# Nanobody recognition of the DUF3795 protein: the interface around an exposed phenylalanine

A phenylalanine near the C-terminal end of the target is the most distinctive feature of this site. It sits on a helix and offers a flat aromatic face, with acidic side chains and an arginine close by. The target is a DUF3795 domain-containing protein from Thermotogae, and the binder is a nanobody. The structures and the outcomes below were all computed; nothing has been tested in the laboratory, so every effect is a model's prediction.

Target sequence: MDWVSSLRGYCGIDCGECNAYKATVNKDNALKAKTAAKWNEQLGTNMKPEELTCLGCKSNVNIRYCSECHIKACNETKGTEICSDCDSYPCDQITDFLKHMPEVKALLDQLYDIRKRFSK

Starting nanobody: QVQLQESGGGLVQAGGSLRLSCAASERSSSIKYLGWFRQGPGKEREFAAAITARVGRTYYADSVKGRFTISRDNDKNTVYLQMNSLKPDDTAVYYCAALDVSGYGGDRPPKLEWYWGQGTQVTVSS

A model of the two together, with the target as the first chain:
Amino acid sequence: MDWVSSLRGYCGIDCGECNAYKATVNKDNALKAKTAAKWNEQLGTNMKPEELTCLGCKSNVNIRYCSECHIKACNETKGTEICSDCDSYPCDQITDFLKHMPEVKALLDQLYDIRKRFSK
Amino acid sequence: QVQLQESGGGLVQAGGSLRLSCAASERSSSIKYLGWFRQGPGKEREFAAAITARVGRTYYADSVKGRFTISRDNDKNTVYLQMNSLKPDDTAVYYCAALDVSGYGGDRPPKLEWYWGQGTQVTVSS
């Protein structure tokens, strides 16, 4: 592990703690199936378990929705590593993305507040 | 847990320069910021400079902008603070700091922790 490598996604989710990542690295097909079913119900998607192979959104191996993810694309275009680094934070895209994950939104808010104190 | 060790402090005349170094005991992918804080005589510890661990964005307190430069060397696991045009008001103990971000939410709520070095004294004489 090094200073430039991170499993913390652009949206603030720790990909190392994500069930898709865990299922991938542990080759756990049952967890893939359970996770797909849960995500499909919560997000209105139609993912099959084999589509959950993922090593994090900053890796070369991620789910197909990462290639369509506006959060990832926005950060990559701006050269930021997480949404709390953005000068326009918070925005409607990240707020809506995290509406079901208030602890992750709170983390981004805290990181934003810390960064604001740097600028005084 | 990351351990931080500062070096490079000392006595310098006003207008002079010093370069501080901070060696980290190990790398960690969960570190968001590396930085320098300082505590002058009779004052609270205050922010001086920070750099993001992954992309290298830099931030400076207004009191040091244009005079101090933070940088890093990933190969040496080291963070630097180049201090130019030093003033007596820059006299302080300088602390290397790292902000660790861990946790996901749910069963493991996100957690923010600052880790600190022991500090190195910088004294700027007139």
């Amino acid at each position: 592990m090094d200073w430039v490598s991170s499993l913390r996604g652009y949206c603030g989710i720790d990909c190392g703690e994500c069930n898709a990542y865990k299922a991938t690295v542990n080759k756990d097909n049952a967890l893939k199936a359970k996770t797909a079913a849960k995500w499909n119900e919560q997000l209105g998607t139609n993912m099959k378990p084999e589509e959950l192979t993922c090593l994090g959104c900053k890796s070369n191996v991620n789910i197909r929705y990462c290639s369509e993810c506006h959060i990832k694309a926005c950060n990559e275009t701006k050269g930021t590593e997480i949404c709390s680094d953005c000068d326009s934070y918070p925005c409607d895209q990240i707020t809506d993305f995290l509406k079901h994950m208030p602890e992750v939104k709170a983390l981004l808010d805290q990181l934003y507040d810390i960064r604001k104190r740097f600028s005084k | 847990q990351v351990q931080l060790q500062e070096s490079g402090g000392g006595l310098v005349q006003a207008g002079g320069s010093l370069r501080l170094s901070c060696a980290a005991s190990e790398r960690s992918s969960s570190i968001k910021y590396l930085g320098w804080f300082r505590q002058g005589p009779g004052k609270e510890r205050e922010f001086a400079a920070a750099i993001t661990a992954r992309v290298g964005r830099t931030y400076y307190a207004d009191s040091v902008k244009g005079r101090f430069t933070i940088s890093r060397d990933n190969d040496k696991n080291t963070v630097y603070l180049q201090m130019n045009s030093l003033k007596p008001d820059d006299t302080a103990v300088y602390y290397c700091a790292a902000l660790d971000v861990s946790g996901y939410g749910g069963d493991r709520p996100p957690k923010l922790e600052w880790y600190w070095g022991q500090g190195t004294q910088v004294t700027v004489s007139s």

Residues are numbered sequentially along each chain, not by an antibody scheme.

## The F118 site and the starting interface

The phenylalanine is the target's F118. In the starting model, five binder residues lay against it: Y33 in CDR1, F47 in the framework, A50 and Y59 in CDR2, and W114 in CDR3. Around it, the target presented acidic E81 and D85, basic R115, a nonpolar helix face (L107, L111, I114) and an N-terminal loop running from M1 to R8. Each variant below was compared with the baseline, meaning the best design up to that point.

## CDR2 position 59, beside F118 and R115

The first variant combined L34F in CDR1 with Y59R in CDR2. The binder's L34 had rested against the target's W3, and Y59 against R115 and F118. The calculation disfavored this variant, and the baseline stayed unchanged. F34 still met W3, and R59 still reached R115 and F118, but it placed a second positive charge near R115. That repulsion is a likely reason, though L34F was not tested separately.

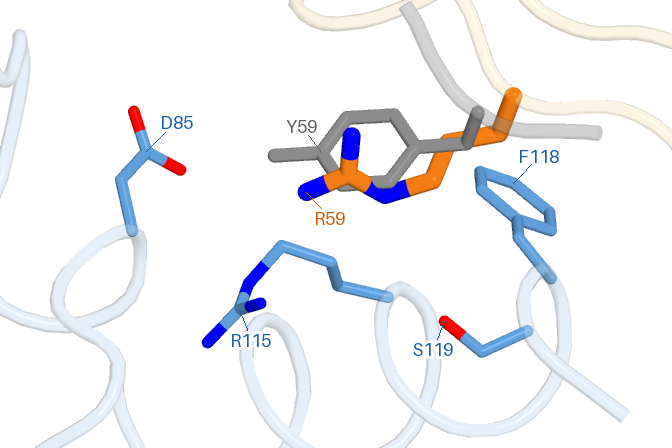
Close-up of Y59R, with the old side chain in gray, the new one in orange and the target's D85, R115, F118 and S119 in blue. Each close-up shows one of several predicted models, with close polar atoms joined by dashes; the discussion ignores those that don't recur across predictions.

The next variant paired Y59H with G105S in CDR3. Y59 was again the residue on R115 and F118, while G105 only grazed the target's E103. Predicted affinity was higher, so both replacements entered the baseline. H59 kept the same two neighbors, and S105 still only grazed E103. Histidine is also aromatic, which suits F118, but the nearly unchanged contacts do not explain the gain.

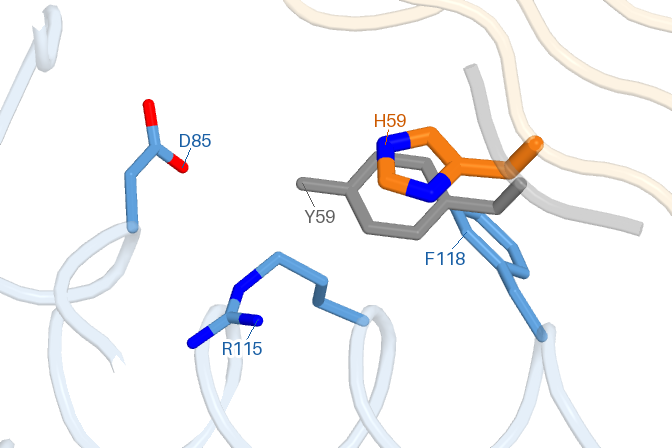
Close-up of Y59H beside the target's D85, R115 and F118.

## The CDR1 tip and the acidic pair E81 and D85

A variant with S29Y and K32H changed two CDR1 residues. S29 had brushed S5 and S6 of the target, and K32 had formed a salt bridge with D85. Computed binding was essentially level, and the baseline was kept. Y29 skimmed more of the N-terminal loop, from D2 to L7, while H32 lay against E81 and hydrogen-bonded to D85. Keeping a polar partner for D85 may have offset the lost salt bridge.

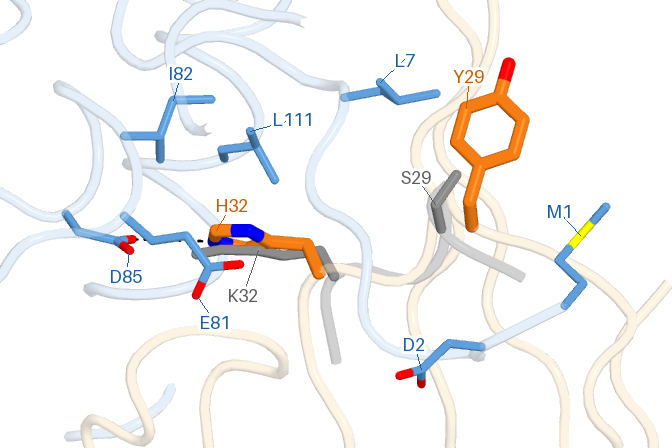
Close-up of K32H and S29Y near the target's M1, D2, L7, E81, I82, D85 and L111.

S29Q was then combined with L99D in CDR3. S29 had the same light contact with S5 and S6, and L99 rested against the target's I114. The modelled interface deteriorated sharply, and the variant was dropped. The model could not place the binder reliably, so no new contacts can be read. A charged aspartate is a poor match for nonpolar I114, which may have contributed, but the two replacements cannot be separated.

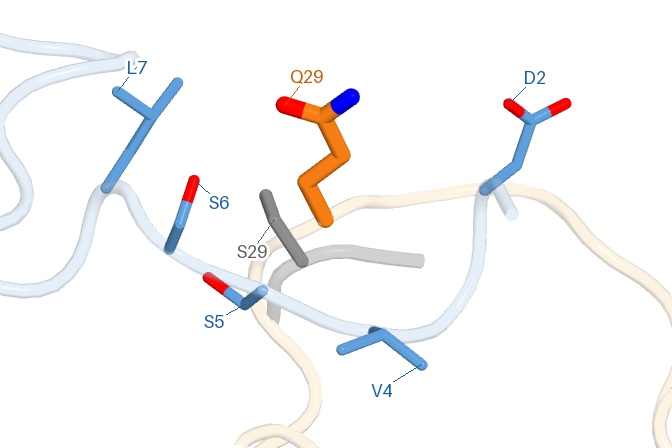
Close-up of S29Q near the target's D2, V4, S5, S6 and L7.

Position 32 changed again in a variant with K32V and P109D. K32 held its salt bridge with D85, and P109, in CDR3, only skimmed the target's E103. This pair was favored by the calculation and became part of the baseline. Neither V32 nor D109 made a lasting contact of its own. Instead, the binder's Y33 now hydrogen-bonded to D85 and lay against it, and T52 met E81, though R54 no longer rested on E81. Removing the charged lysine may have left D85 free for Y33.

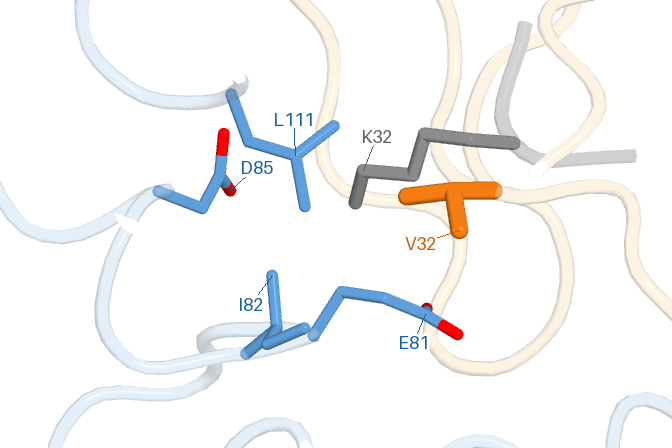
Close-up of K32V near the target's E81, I82, D85 and L111.

## CDR1 and CDR2 residues facing F118

I31F in CDR1 and A50V in CDR2 came next. I31 had touched W3 and made a backbone hydrogen bond to S6, while A50 sat on F118. The calculation showed no real change, and the baseline stood. F31 kept the backbone bond but lost W3, and V50 stayed on F118. Both replacements swapped one nonpolar side chain for another, which may be why so little shifted.

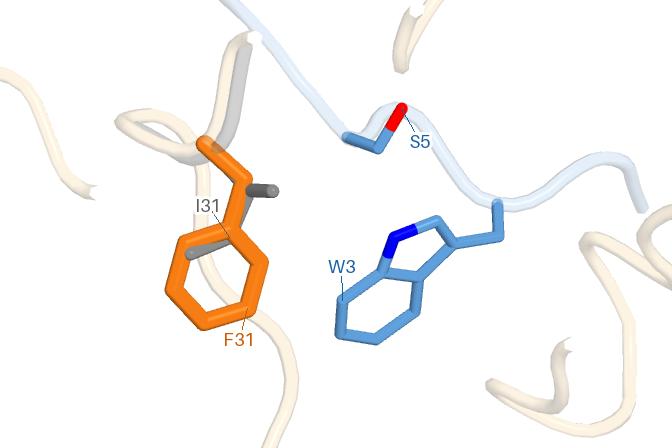
Close-up of I31F near the target's W3 and S5.

Another variant carried Y33I and P110L. Y33 had hydrogen-bonded to D85 and rested against both D85 and F118; P110, in CDR3, lay on E103 and L107. The variant was expected to hurt badly and was not carried forward. I33 kept F118 but lost D85, while L110 kept both of its neighbors. R57 also moved away from the like charge of R115. Isoleucine has no polar group to offer D85, a probable part of the loss.

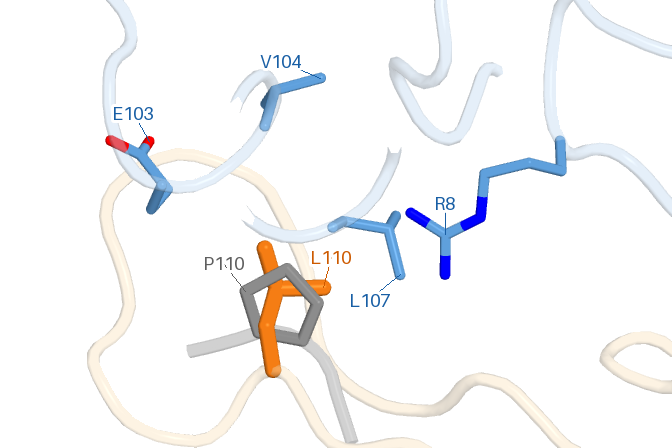
Close-up of P110L near the target's R8, E103, V104 and L107.

R27Q and Y33Q, both in CDR1, were tried together. R27 had only skimmed M1, whereas Y33 engaged D85 and F118. Predicted affinity was much lower, and the baseline remained. The model gave no dependable placement, so the new contacts are unknown. Glutamine is polar but has no aromatic ring for F118, which may have mattered, though R27Q was changed at the same time.

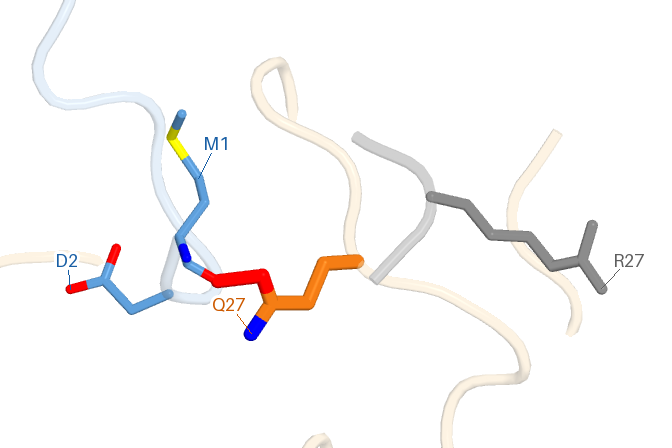
Close-up of R27Q near the target's M1 and D2.

## Across the rim, from the N-terminal loop to CDR3

Three replacements followed: R27N and L34V in CDR1, and Y104V in CDR3. R27 had skimmed M1, L34 had met W3, and Y104 had rested against E17. Computed binding neither rose nor fell noticeably, so nothing was adopted. N27 now lay on M1, V34 stayed on W3, and V104 moved from E17 to L107. A nonpolar valine meeting a leucine may have made up for the contact lost at E17.

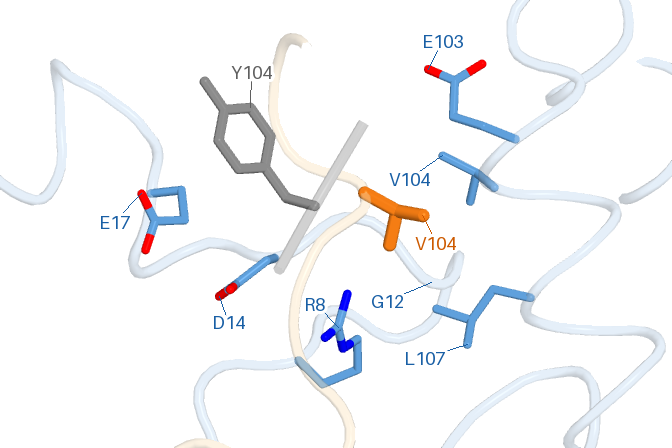
Close-up of Y104V near the target's R8, G12, D14, E17, E103, V104 and L107.

The next variant joined S29N and Y33G in CDR1 with R54H in CDR2. S29 had brushed S5, S6 and L7, and Y33 held D85 and F118. R54 used its side chain to hydrogen-bond to the backbones of V4 and K58, rested on K58, and made a backbone hydrogen bond to E81. The modelled interface deteriorated by a wide margin, and the baseline was retained. N29 gained a backbone-to-backbone bond with L7 and lay against it, but G33 touched nothing. H54 kept K58 and the backbone bond to E81 but lost the side-chain bonds. F37 reached F118, while H59 lost it. Glycine has no side chain to fill the place of Y33, a plausible cause among three replacements.

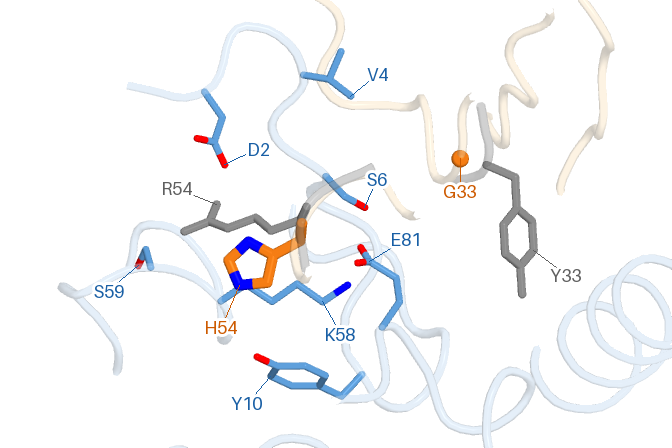
Close-up of R54H and Y33G near the target's D2, V4, S6, Y10, K58, S59 and E81.

## Position 29 against L7, with CDR2 and CDR3 neighbors

S29F was paired with L112I in CDR3. S29 had only light contact with S5, S6 and L7, while L112 lay on L107, Q110 and L111. Computed binding went up, and both replacements joined the baseline. F29 rested on L7 and paired with it backbone to backbone, and I112 kept all three of its neighbors. I31 gained a backbone pairing with S5, and the side chain of R57 bonded to the backbone of K78. In exchange, A24 and L34 lost W3, and V101 lost its contact against R8. A nonpolar side chain suits L7, which may account for part of the gain.

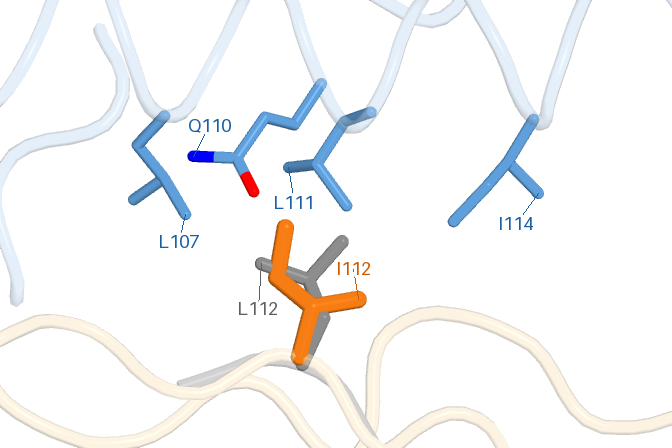
Close-up of L112I near the target's L107, Q110, L111 and I114.

F29M and R57Y came next. F29 held L7, and R57, in CDR2, bonded to the backbone of K78, rested on T80 and formed a salt bridge with D85, despite the like charge of R115 nearby. The calculation rated the variant on a par with the baseline, which did not change. M29 kept L7 and added S5; Y57 lay against G79, T80 and D85. Uncharged tyrosine gives up the attraction to D85 but also the repulsion from R115, and these may roughly cancel.

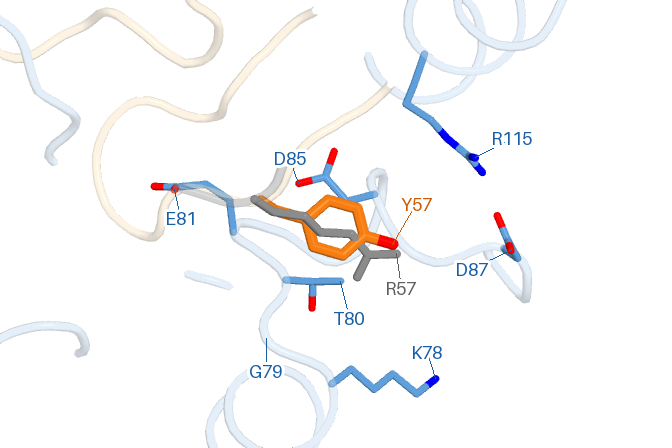
Close-up of R57Y near the target's K78, G79, T80, E81, D85, D87 and R115.

A variant with F29L, S102R and P110G changed CDR1 once and CDR3 twice. F29 held L7, S102 only grazed R8, and P110 rested on L107. It was expected to help, and all three replacements were carried forward. L29 kept both the contact and the backbone pairing with L7, R102 still only grazed R8, and G110 touched nothing. Y104 now rested on E103, and its side chain bonded to the backbone of D14. The smaller glycine may have given the loop room to settle this way, but the trial does not isolate it.

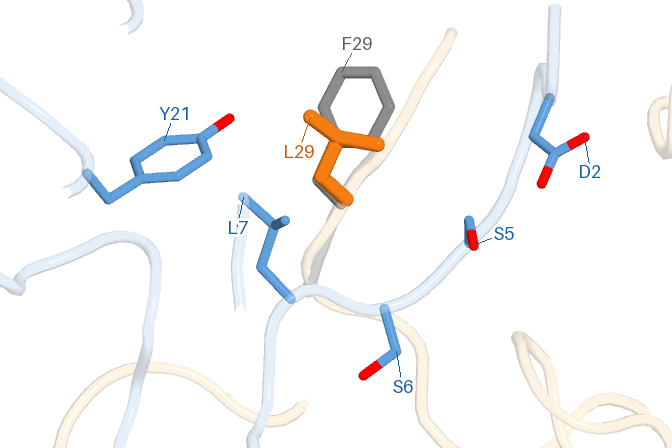
Close-up of F29L near the target's D2, S5, S6, L7 and Y21.

## The N-terminal loop, the CDR3 arm and position 33

V32I in CDR1 was combined with A53Q in CDR2. V32 had skimmed S6 and E81, and A53 rested on S5. The calculation disfavored the pair, and the baseline stayed in place. I32 moved onto R8 and Q53 onto W3, and Y104 gained a hydrogen bond to Q110. However, S28 lost its backbone pairings with W3 and S5, and S30 lost its own with S5. Glutamine is larger than alanine and may have disturbed this close backbone pairing.

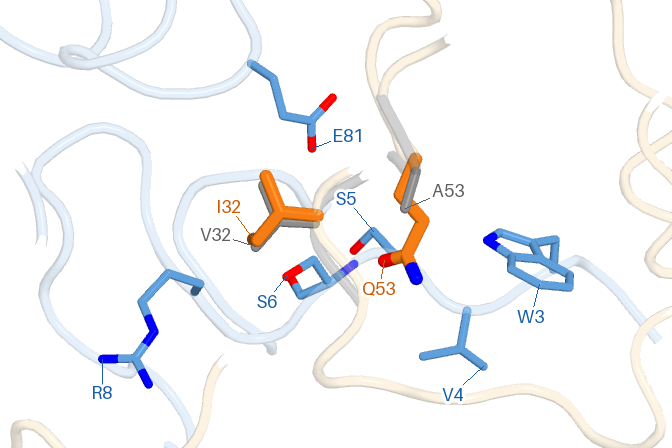
Close-up of A53Q and V32I near the target's W3, V4, S5, S6, R8 and E81.

L29F, A50I and G103Y were introduced together. L29 held L7, A50 sat on F118, and the binder's G103, in CDR3, made a backbone hydrogen bond to R8. Predicted affinity was far lower, and none of the three was kept. F29 lost L7 entirely, I50 stayed on F118, and Y103 lay on the target's E103 without the bond to R8. The backbone pairings of S28, S30 and I31 with S5 also disappeared. Tyrosine is far bulkier than glycine and may have pushed the loop out of place, but this remains uncertain with three changes at once.

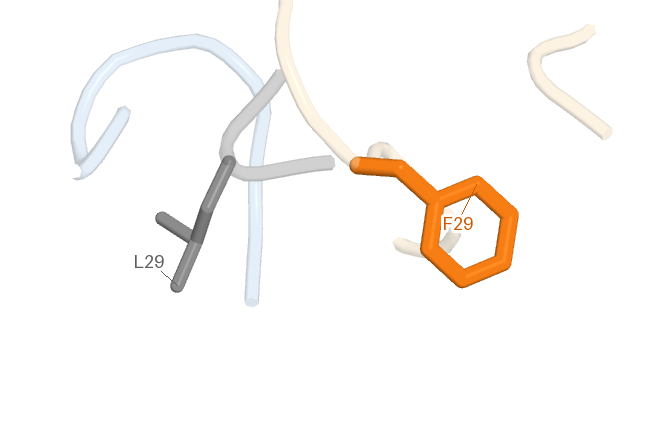
Close-up of L29F, with the old binder laid onto the new pose and no target residue close enough to be drawn.

The following variant held S28R in CDR1 with V101W and Y104H in CDR3. S28 paired backbone to backbone with W3 and S5. V101 made a backbone hydrogen bond to R8 and lay on L107 and L111. The binder's Y104 rested on I13, E103 and V104 of the target, and its side chain bonded to the backbone of D14. Computed binding went down steeply, leaving the baseline as it was. R28 and H104 made only glancing contacts, with W3 and E17, and W101 shifted onto R8. L29 also lost L7. Tryptophan is much larger than valine and may not fit against L107 and L111, though the other two changes could share the blame.

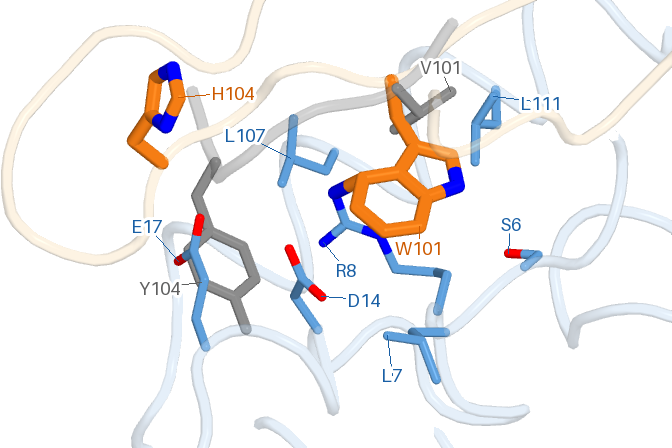
Close-up of V101W and Y104H near the target's S6, L7, R8, D14, E17, L107 and L111.

Y33F and R102L formed the last variant. Y33 hydrogen-bonded to D85 and rested on D85 and F118, while R102 only grazed R8. The variant was expected to hurt severely and was rejected. F33 stayed on F118 but lost D85, and L102 grazed R8 much as before. R57 lost its bond to the backbone of K78, and V101 lost L111. Phenylalanine keeps the aromatic ring but lacks the hydroxyl group, so the loss of D85 is a likely contributor.

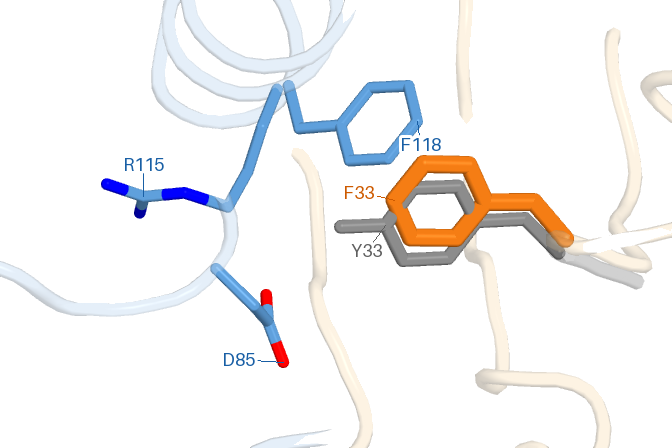
Close-up of Y33F near the target's D85, R115 and F118.

## The final design

The best design overall was therefore the baseline set by F29L, S102R and P110G. Relative to the start it carried S29L, K32V, Y59H, S102R, G105S, P109D, P110G and L112I, and its predicted affinity was far higher.

Final nanobody: QVQLQESGGGLVQAGGSLRLSCAASERSLSIVYLGWFRQGPGKEREFAAAITARVGRTHYADSVKGRFTISRDNDKNTVYLQMNSLKPDDTAVYYCAALDVRGYSGDRDGKIEWYWGQGTQVTVSS

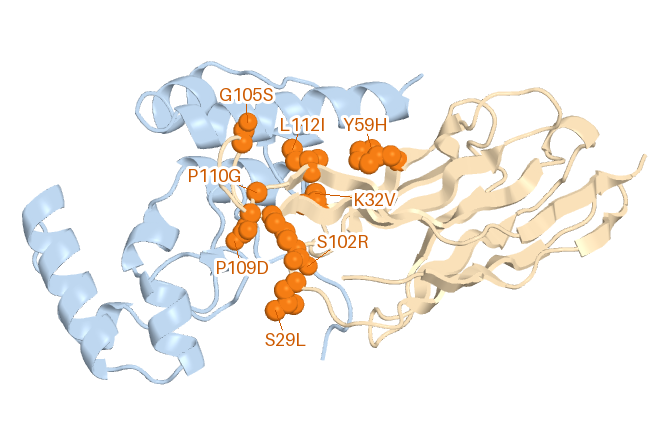
The whole final complex, with the target in pale blue, the binder in pale orange and the side chains that differ from the start shown as orange spheres.

## What this target wants from a binder

The predictions favored a tyrosine at position 33, where an aromatic ring met F118 and a polar group met D85. Isoleucine, glutamine, glycine and phenylalanine there all came with large predicted losses, though always alongside another replacement. At position 59, histidine was favored over tyrosine, and arginine, close to R115, came with a loss. Position 57 tolerated either arginine, which also had D85 as a partner, or tyrosine.

Against the N-terminal loop, position 29 favored a nonpolar side chain facing L7, with leucine in the best design, and the neighboring backbone pairings with W3, S5 and L7 looked worth protecting. Valine was favored at position 32, where it left D85 to Y33. Small alanine at position 53 was the safer choice, since glutamine came with a loss.

In CDR3, the predictions favored nonpolar residues of modest size at 99, 101 and 112, facing I114, L107 and L111. Glycine at 103 and tyrosine at 104 served the best design, although valine at 104 was tolerated in an earlier baseline. The things to avoid were a charge facing I114, bulky residues at 101 or 103, and any change that costs Y33 its hold on D85. Because most of these replacements were tested in combination, each is better treated as a predicted preference than as a rule.